# Side-chain swaps in an antibody Fv modelled against a Synechocystis protein

The starting design was an antibody Fv directed at a putative carboxymethylenebutenolidase from Synechocystis sp. All structures and binding outcomes here were predicted by computation, and none came from an assay.

Target: MTVDIKTTLVTIPNQNLQIAGYLAEPVAVGQYPVVIVIQEIFGVNSHIRDVTERVAKEGYVAIAPAIYQRQAPGFEEGYTPEGIEAGRKLKDQTSSAEILSDLEATIAYAQTLPNVKPEEVGLIGFCFGGWIVYLGASLPTVKATASFYGAGIPHWAPGTAEPPITYTDKIQGTLYAFFGLEDTSIPMADTEQIEQALTKYQVNHKIFRYPGADHGFFCDQRASYNAEAAADAWQKVKQLFQTELK

Starting design: VH: QVQLVQSGAEVKKPGSSVKVSCKASGGTFSSYAISWVRQAPGQGLEWMGGIIPIFGTAKYAQKFQGRVTITADKSTSTAYMELSSLRSEDTAVYYCARDKYDFWSGYRGMDVWGQGTTVTVSS VL: QSVLTQPPSASGTPGQRVTISCSGSSSNIGSDTVNWYQQLPGTAPKLLIYSNNQRPSGVPDRFSGSKSGTSASLAISGLQSEDEADYYCAAWDDSLSGPVFGGGIKLTVL

Predicted complex (target, then binder):
Amino acid sequence: MTVDIKTTLVTIPNQNLQIAGYLAEPVAVGQYPVVIVIQEIFGVNSHIRDVTERVAKEGYVAIAPAIYQRQAPGFEEGYTPEGIEAGRKLKDQTSSAEILSDLEATIAYAQTLPNVKPEEVGLIGFCFGGWIVYLGASLPTVKATASFYGAGIPHWAPGTAEPPITYTDKIQGTLYAFFGLEDTSIPMADTEQIEQALTKYQVNHKIFRYPGADHGFFCDQRASYNAEAAADAWQKVKQLFQTELK
Amino acid sequence: QVQLVQSGAEVKKPGSSVKVSCKASGGTFSSYAISWVRQAPGQGLEWMGGIIPIFGTAKYAQKFQGRVTITADKSTSTAYMELSSLRSEDTAVYYCARDKYDFWSGYRGMDVWGQGTTVTVSS
Amino acid sequence: QSVLTQPPSASGTPGQRVTISCSGSSSNIGSDTVNWYQQLPGTAPKLLIYSNNQRPSGVPDRFSGSKSGTSASLAISGLQSEDEADYYCAAWDDSLSGPVFGGGIKLTVL
């Protein structure tokens, strides 16, 4: 069941920063949970806008903040070698503290909208966004998190920050993580470390591993698209949000 | 273990073409680029070009643009490099290498190399 | 000439620490990571260091890499006779959209 939506370019204030955002929301009068959609390394591009709209069509207020607002305002790239190089370099220039601050600002902005249920916050993110939403799941307001092929969760953070796995004890919501078994950026051992951490700290969670799927398997604009894995993962995302976001 | 096995040595006349093959075994061929690097006698390494599997598109160093064609056959896990209009200065050892550029780690270099194919261009 | 600049040769004695330099520009070393290759006589090159300072499995920890600005260094501690080889630095170059190599440095162990 899908609903009619409208889309808007918005500005999300965070102290002195004005973060560009892509907002998609149901047209029908109502109160909807909010879902924050987090970009890959390529900015809020056509794929991320499509996902934001797909989430909104399921009955949510969906918003995609520009994670690179400090480094490169307006950055948007496709899936070319040049885009990969530029996006990866911007990822390495980010700050975990600034990312968390920007997520909090996005939540606060969404809560000013008249059609948003307070305290009903979900996250979904892909690649770098999968890394970000795992980190963001540590925020106490987050009820549901869908982390897609998040590389480096056990081992990497920009600068000298701790990797997101060290925040696992602060996750209060439910977390679903989605991995492709052919994804060379995310060894099986990393997915096992994540599962062990989630189990150790008694986080309500599920880990989905897809045979034959590579990094980026959810994006139908990439050569790595895997239609079967993407369809199954989307069903799991819908179940997660229906269960955890009233 | 990924291994790259190249075709045998060739002797060619100026003005002709050479096509070198590079067969991969023991790994996921489609997840990595295959680059071609040559080394003239007593000289350094020179990148010629490569196929970037995620895009299906060959990229060529400017020096070789128009003379080199790099292709791949996924069904046989084999890459090919064809160099046309050969000159004596094209005498070199030609290597294929598995080249890594990924979304997360960025450029990680050429971690597996073929044994090299000697091409001698003489009249 | 090569895009990255290396001295043509270096030498050391067994047990010594030697440092091999590599100089580039803002379009390569200054904006991306550095790799190092070892080429023993008569063999294909071998990846020695990637991502500035990471060692592939099987590379001894006496090999170390570093980068500062547009320059990079390979250090070899506890020099051994088997380290006698040619060493190439390499990096991705944004302007050329591909890898570039240094001219190579011949290391002699006396």

Numbering is sequential along each chain. Binder residues are marked VH or VL, and unmarked residues belong to the target.

The Fv sat across a helical stretch running from Pro81 to Lys91. VH Phe55 and VH Tyr101 lay against it, VH Lys59 formed a salt bridge with Glu82, and VL Asp32 and VL Asp94 paired with Lys89. From CDR-H3, VH Phe103 reached His215, while VH Trp104 nestled among Phe128, Trp131 and Trp156. Each variant was compared with the parent sequence, meaning the best design at that point.

## VH I54M and VH K59N

The interaction made by the VH I54M and VH K59N variant gained predicted strength over the starting design. In CDR-H2, VH Ile54 had lacked a steady contact, whereas methionine rested on His215 and formed backbone hydrogen bonds with Ala223 and Ser224. VH Asn59 traded the Glu82 salt bridge for contact with Pro81. Closer packing may have outweighed the lost charge pair, though neither swap was tested alone. Both were carried forward.

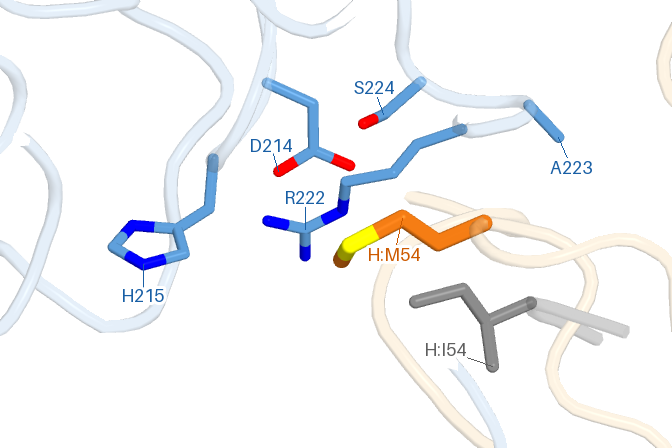
VH I54M near His215, Ala223 and Ser224, with the old side chain gray, the new one orange and target residues blue. The close-ups each come from a single predicted structure, whose polar contacts are dashed; the text goes by what most predictions agree on, which may be fewer bonds.

## VH A33Y, VH M54I and VH F103I

The form with VH A33Y, VH M54I and VH F103I was predicted to grip the target about as tightly as the parent sequence, which was retained. VH Tyr33 reached Pro81, which alanine had not, while VH Ile54 touched Ala223 without the backbone bonds. VH Ile103 kept phenylalanine's contacts with Ile41, Cys127 and His215, suggesting that this patch did not require an aromatic ring.

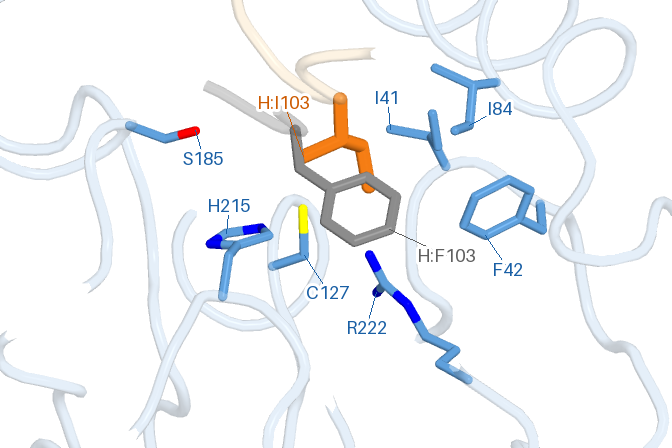
VH F103I near Ile41, Cys127 and His215, with the old binder laid onto the new pose.

## VH M54I and VL S51D

Per the model, VH M54I with VL S51D probably impaired recognition of the target, and the pair was dropped. VH Met54 had lain against His215, while VL Ser51 had no stable partner. The variant could not be placed reliably, so contacts could not explain the decline.

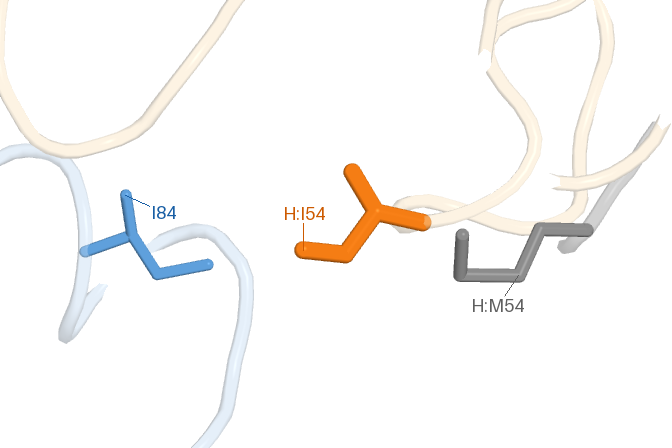
VH M54I and Ile84, with the old binder superimposed on the new pose.

## VH M54I, VH R108S and VL S51Y

In this model, VH M54I, VH R108S and VL S51Y appeared to leave the binder no better or worse at binding. VH Ile54 kept the backbone bonds to Ala223 and Ser224, so these evidently did not need methionine. The other positions had no lasting target contact before or after. The parent sequence stood.

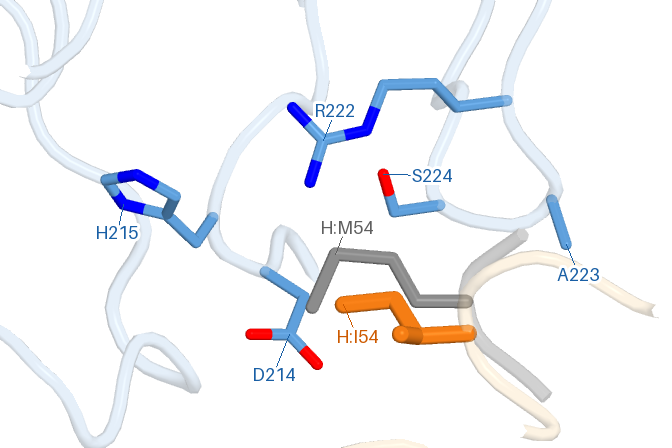
VH M54I beside Asp214, Ala223 and Ser224.

## VH M54I and VH F103Y

VH M54I with VH F103Y was expected to leave binding about as it was, and was not adopted. VH Tyr103 hydrogen-bonded to Arg222 but gave up Ile41 and Cys127, while VH Ile54 moved from the Ala223 loop to Ile84. The new polar contact may have offset those losses.

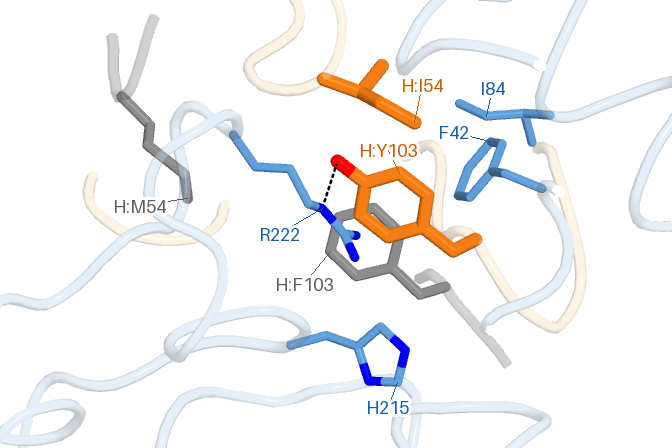
VH F103Y and VH M54I near Ile84, His215 and Arg222, with the old binder laid onto the new pose.

## VH A33Y, VH M54I and VL P99V

With VH A33Y, VH M54I and VL P99V, the computed interaction gained strength over the parent sequence. VH Tyr33 added contact with Pro81, plausibly because aromatic faces fit well against proline rings. VH Ile54 kept backbone bonding to Ser224, and VH Arg108 gained a salt bridge with Glu85. VL position 99 had no steady target contact in either form, so any contribution was probably indirect. The swaps were kept together, their separate effects unresolved.

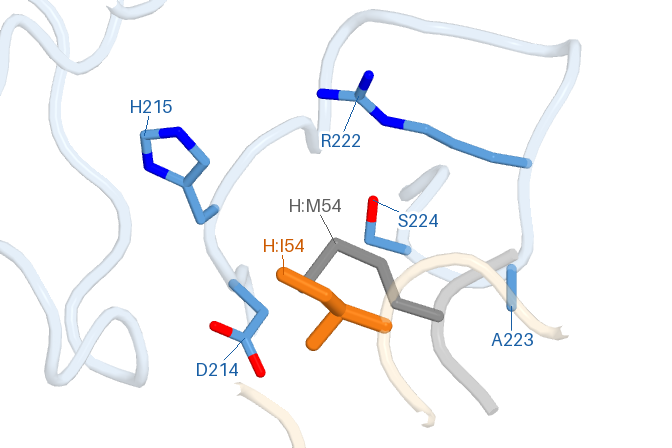
VH M54I alongside His215, Ala223 and Ser224.

## VH F103I, VH R108S and VL S51D

The form carrying VH F103I, VH R108S and VL S51D gripped about as tightly in the model, leaving the parent sequence in place. VH Ile103 held His215 and exchanged Cys127 and Ser185 for Ile84. VH Ser108 lost the Glu85 salt bridge, which therefore seemed dispensable, and VL Asp51 found no partner.

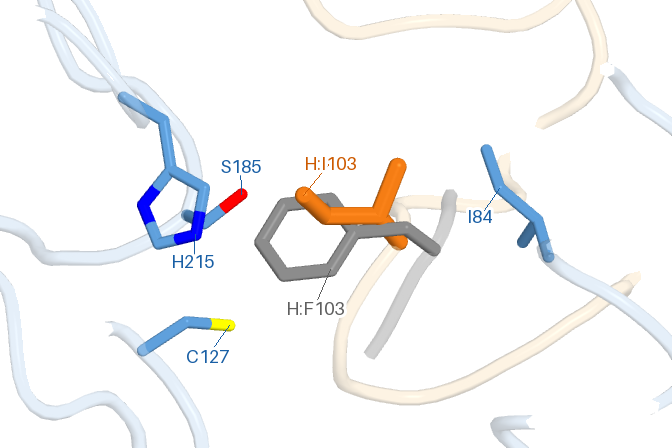
VH F103I among Ile84, Cys127, Ser185 and His215.

## VH Y33A, VL S31E and VL V99P

Per the model, VH Y33A, VL S31E and VL V99P probably impaired recognition severely, and they were discarded. The swaps removed the ring that had met Pro81 and put glutamate where VL Ser31 had only grazed Lys89. No dependable pose emerged to show which change mattered.

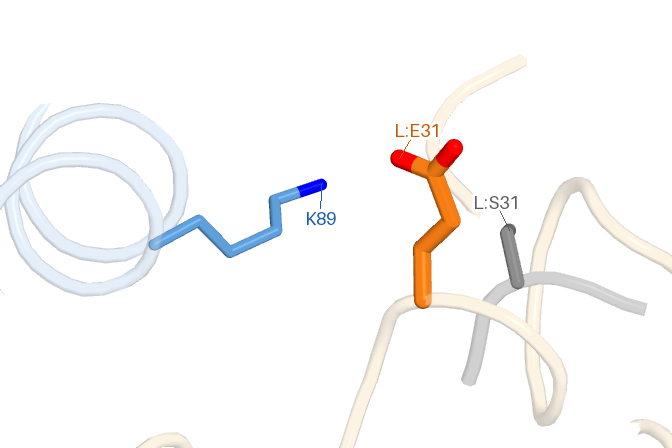
VL S31E near Lys89.

## VH Y33A, VH K100S and VL V99P

In this model, VH Y33A, VH K100S and VL V99P appeared to leave the binder far worse at binding, so none was kept. VH Ala33 lost Pro81, and the other edited positions had no steady contacts in either form. Nearby, VH Thr28 and VH Ser31 lost Thr184, suggesting that CDR-H1 had shifted.

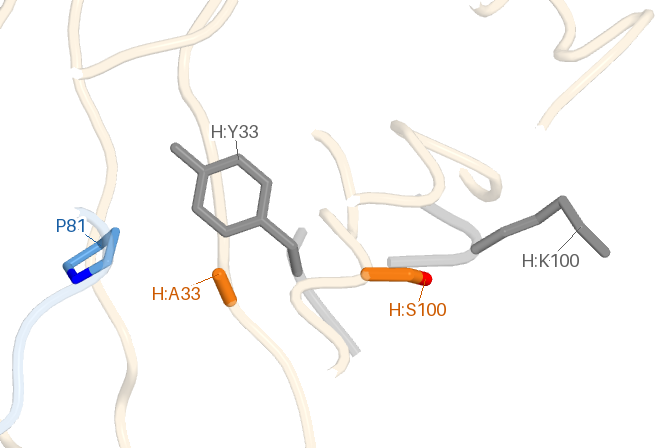
VH Y33A and VH K100S with Pro81.

## VH Y33T and VL V99P

VH Y33T with VL V99P was expected to weaken binding greatly, and was also rejected. No reliable pose was obtained. Threonine may have been too small to cover Pro81, but each variant that removed VH Tyr33 also restored VL Pro99, so either change could have been responsible.

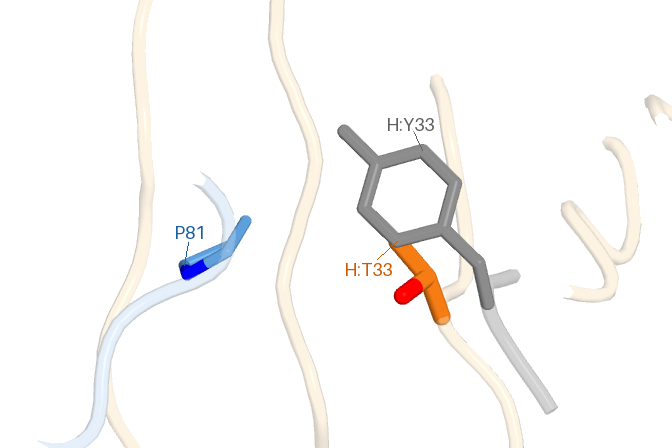
VH Y33T beside Pro81.

## VH Y101H, VH R108S and VL S51D

The modelled interaction gained strength with VH Y101H, VH R108S and VL S51D, and this variant became the parent sequence. VH Tyr101 had leaned on Ile84 and Arg88 and hydrogen-bonded to Glu85, while VH Arg108 had paired with Glu85. None of the new residues made a steady contact, but VH Phe55 gained a backbone bond with Ala223.

Because the latter two swaps had brought no gain alongside VH F103I, histidine was the likelier contributor, although it was not isolated. A smaller side chain may have let neighbouring loops settle.

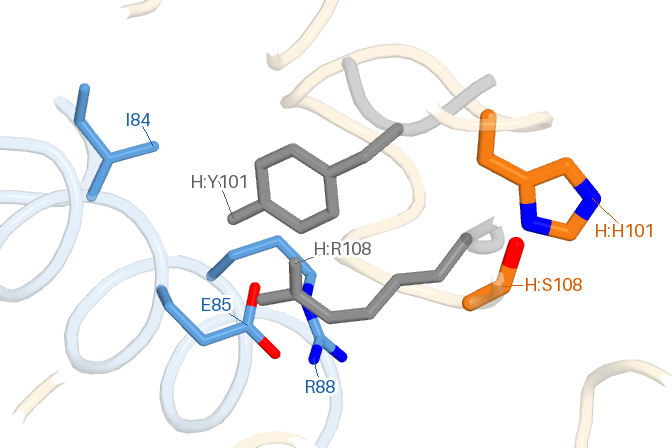
VH Y101H and VH R108S near Ile84, Glu85 and Arg88.

## VH H101W

The VH H101W form was predicted to grip far less tightly, so histidine stayed. Unlike histidine, tryptophan pressed against Pro81, Ile84 and Glu85 and hydrogen-bonded to Glu85. These added contacts did not explain the loss. One possibility was that the bulky ring forced a less favourable seating on the helix.

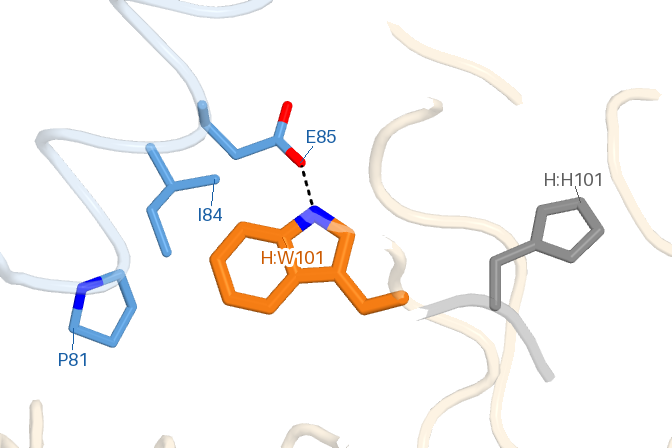
VH H101W near Pro81, Ile84 and Glu85, with the old binder superimposed on the new pose.

## VH S35N

Per the model, VH S35N probably left recognition intact, and the parent sequence was unchanged. Neither serine nor asparagine engaged the target steadily. In CDR-H2, VH Ile54 gained packing against Ser224 while VH Phe55 lost its bond to Ala223, perhaps an even trade.

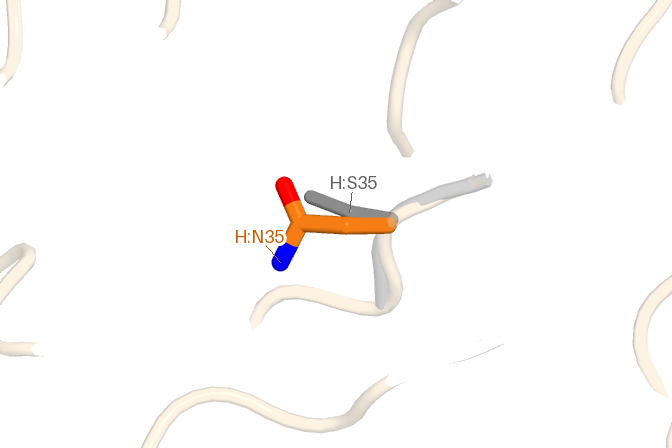
VH S35N, with no target residue close enough to draw.

## VH S35N and VL V99Y

In this model, VH S35N with VL V99Y appeared to leave the binder better at binding, and both were carried forward. Neither position held a target contact before or after, but VH Asp102 gained a hydrogen bond to Ser185 and VH Ile54 again settled against Ser224. Since VH S35N alone had been neutral, VL Tyr99 made the difference in this background, possibly by supporting the binding loops from within the Fv.

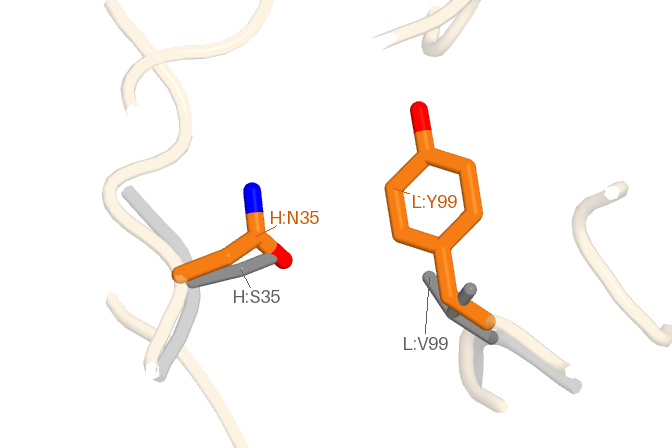
VH S35N and VL V99Y, with no target residue near enough to show.

## VH H101T and VL T33Y

VH H101T with VL T33Y was expected to leave binding much the same, and was not retained. Old and new residues alike lacked stable target contacts, consistent with VH position 101 tolerating a compact polar side chain.

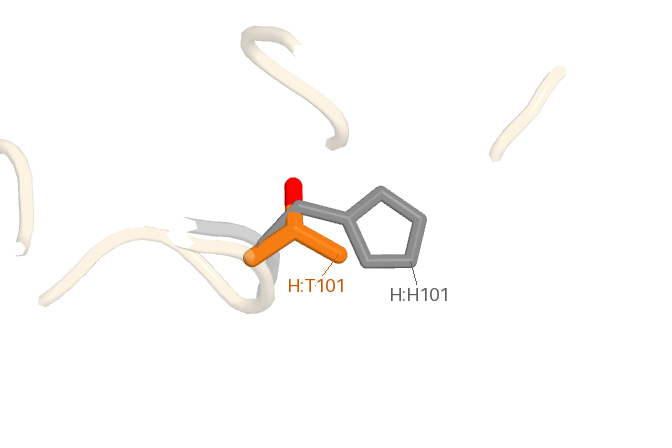
VH H101T, with no target residue within drawing range.

## VH N35S, VH H101L and VL Y99V

With VH N35S, VH H101L and VL Y99V, the computed interaction lost much strength against the parent sequence, which was kept. None of these positions contacted the target steadily, yet VH Asn59 lost a hydrogen bond to Glu82 and VH Tyr107 lost packing against Pro81. Undoing the earlier favourable pair probably contributed, but leucine's effect could not be separated.

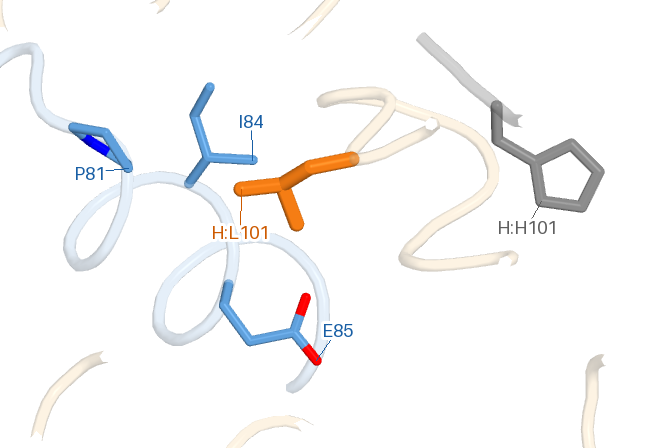
VH H101L near Pro81, Ile84 and Glu85, with the old binder laid onto the new pose.

## VH G106T

The VH G106T form gripped far less tightly in the model and was set aside. Glycine had only brushed Glu85 and Arg88, whereas threonine lay against Glu85. VH Asp102 lost its Ser185 bond, and VH Phe103 shifted from Ile84 to Ser185. The branched side chain may have crowded the helix or disfavoured a loop shape that glycine allowed.

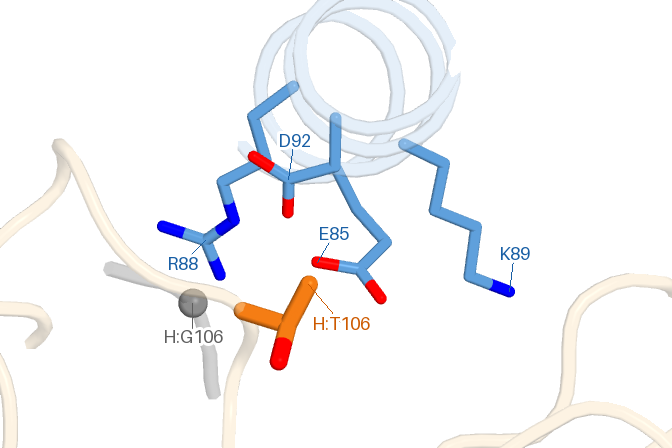
VH G106T beside Glu85, Arg88, Lys89 and Asp92.

## The resulting design

The best design came from the VH S35N and VL V99Y variant and was predicted to bind far better than the start. Overall, it carried A33Y, S35N, K59N, Y101H and R108S in VH, and S51D and P99Y in VL.

Final design: VH: QVQLVQSGAEVKKPGSSVKVSCKASGGTFSSYYINWVRQAPGQGLEWMGGIIPIFGTANYAQKFQGRVTITADKSTSTAYMELSSLRSEDTAVYYCARDKHDFWSGYSGMDVWGQGTTVTVSS VL: QSVLTQPPSASGTPGQRVTISCSGSSSNIGSDTVNWYQQLPGTAPKLLIYDNNQRPSGVPDRFSGSKSGTSASLAISGLQSEDEADYYCAAWDDSLSGYVFGGGIKLTVL

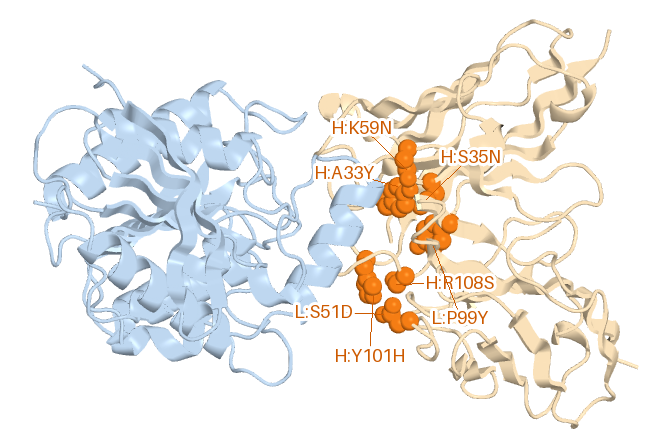
The final complex, with the target pale blue, the binder pale orange and side chains that differ from the start as orange spheres.

## What the predictions favoured

Along the helix, the predictions favoured a design with VH Tyr33 and VH Tyr107 against Pro81, VH Asn59 bonded to Glu82, and acidic VL Asp32 and VL Asp94 facing Lys89. Among the target's loops, hydrophobic VH Ile54 and VH Phe55 combined packing with backbone bonds to Ser224 and Ala223. VH Phe103 met His215, although isoleucine and tyrosine seemed tolerated, and VH Trp104, never varied, lay against Phe128 and Trp156.

Behind these contacts, the model preferred tyrosine at VL 99 alongside VH Asn35, a compact polar residue at VH 101, and glycine at VH 106. It disfavoured losing VH Tyr33 while restoring VL Pro99. It also disfavoured tryptophan at VH 101 and threonine at VH 106, both of which added contact with the helix yet sharply weakened predicted binding.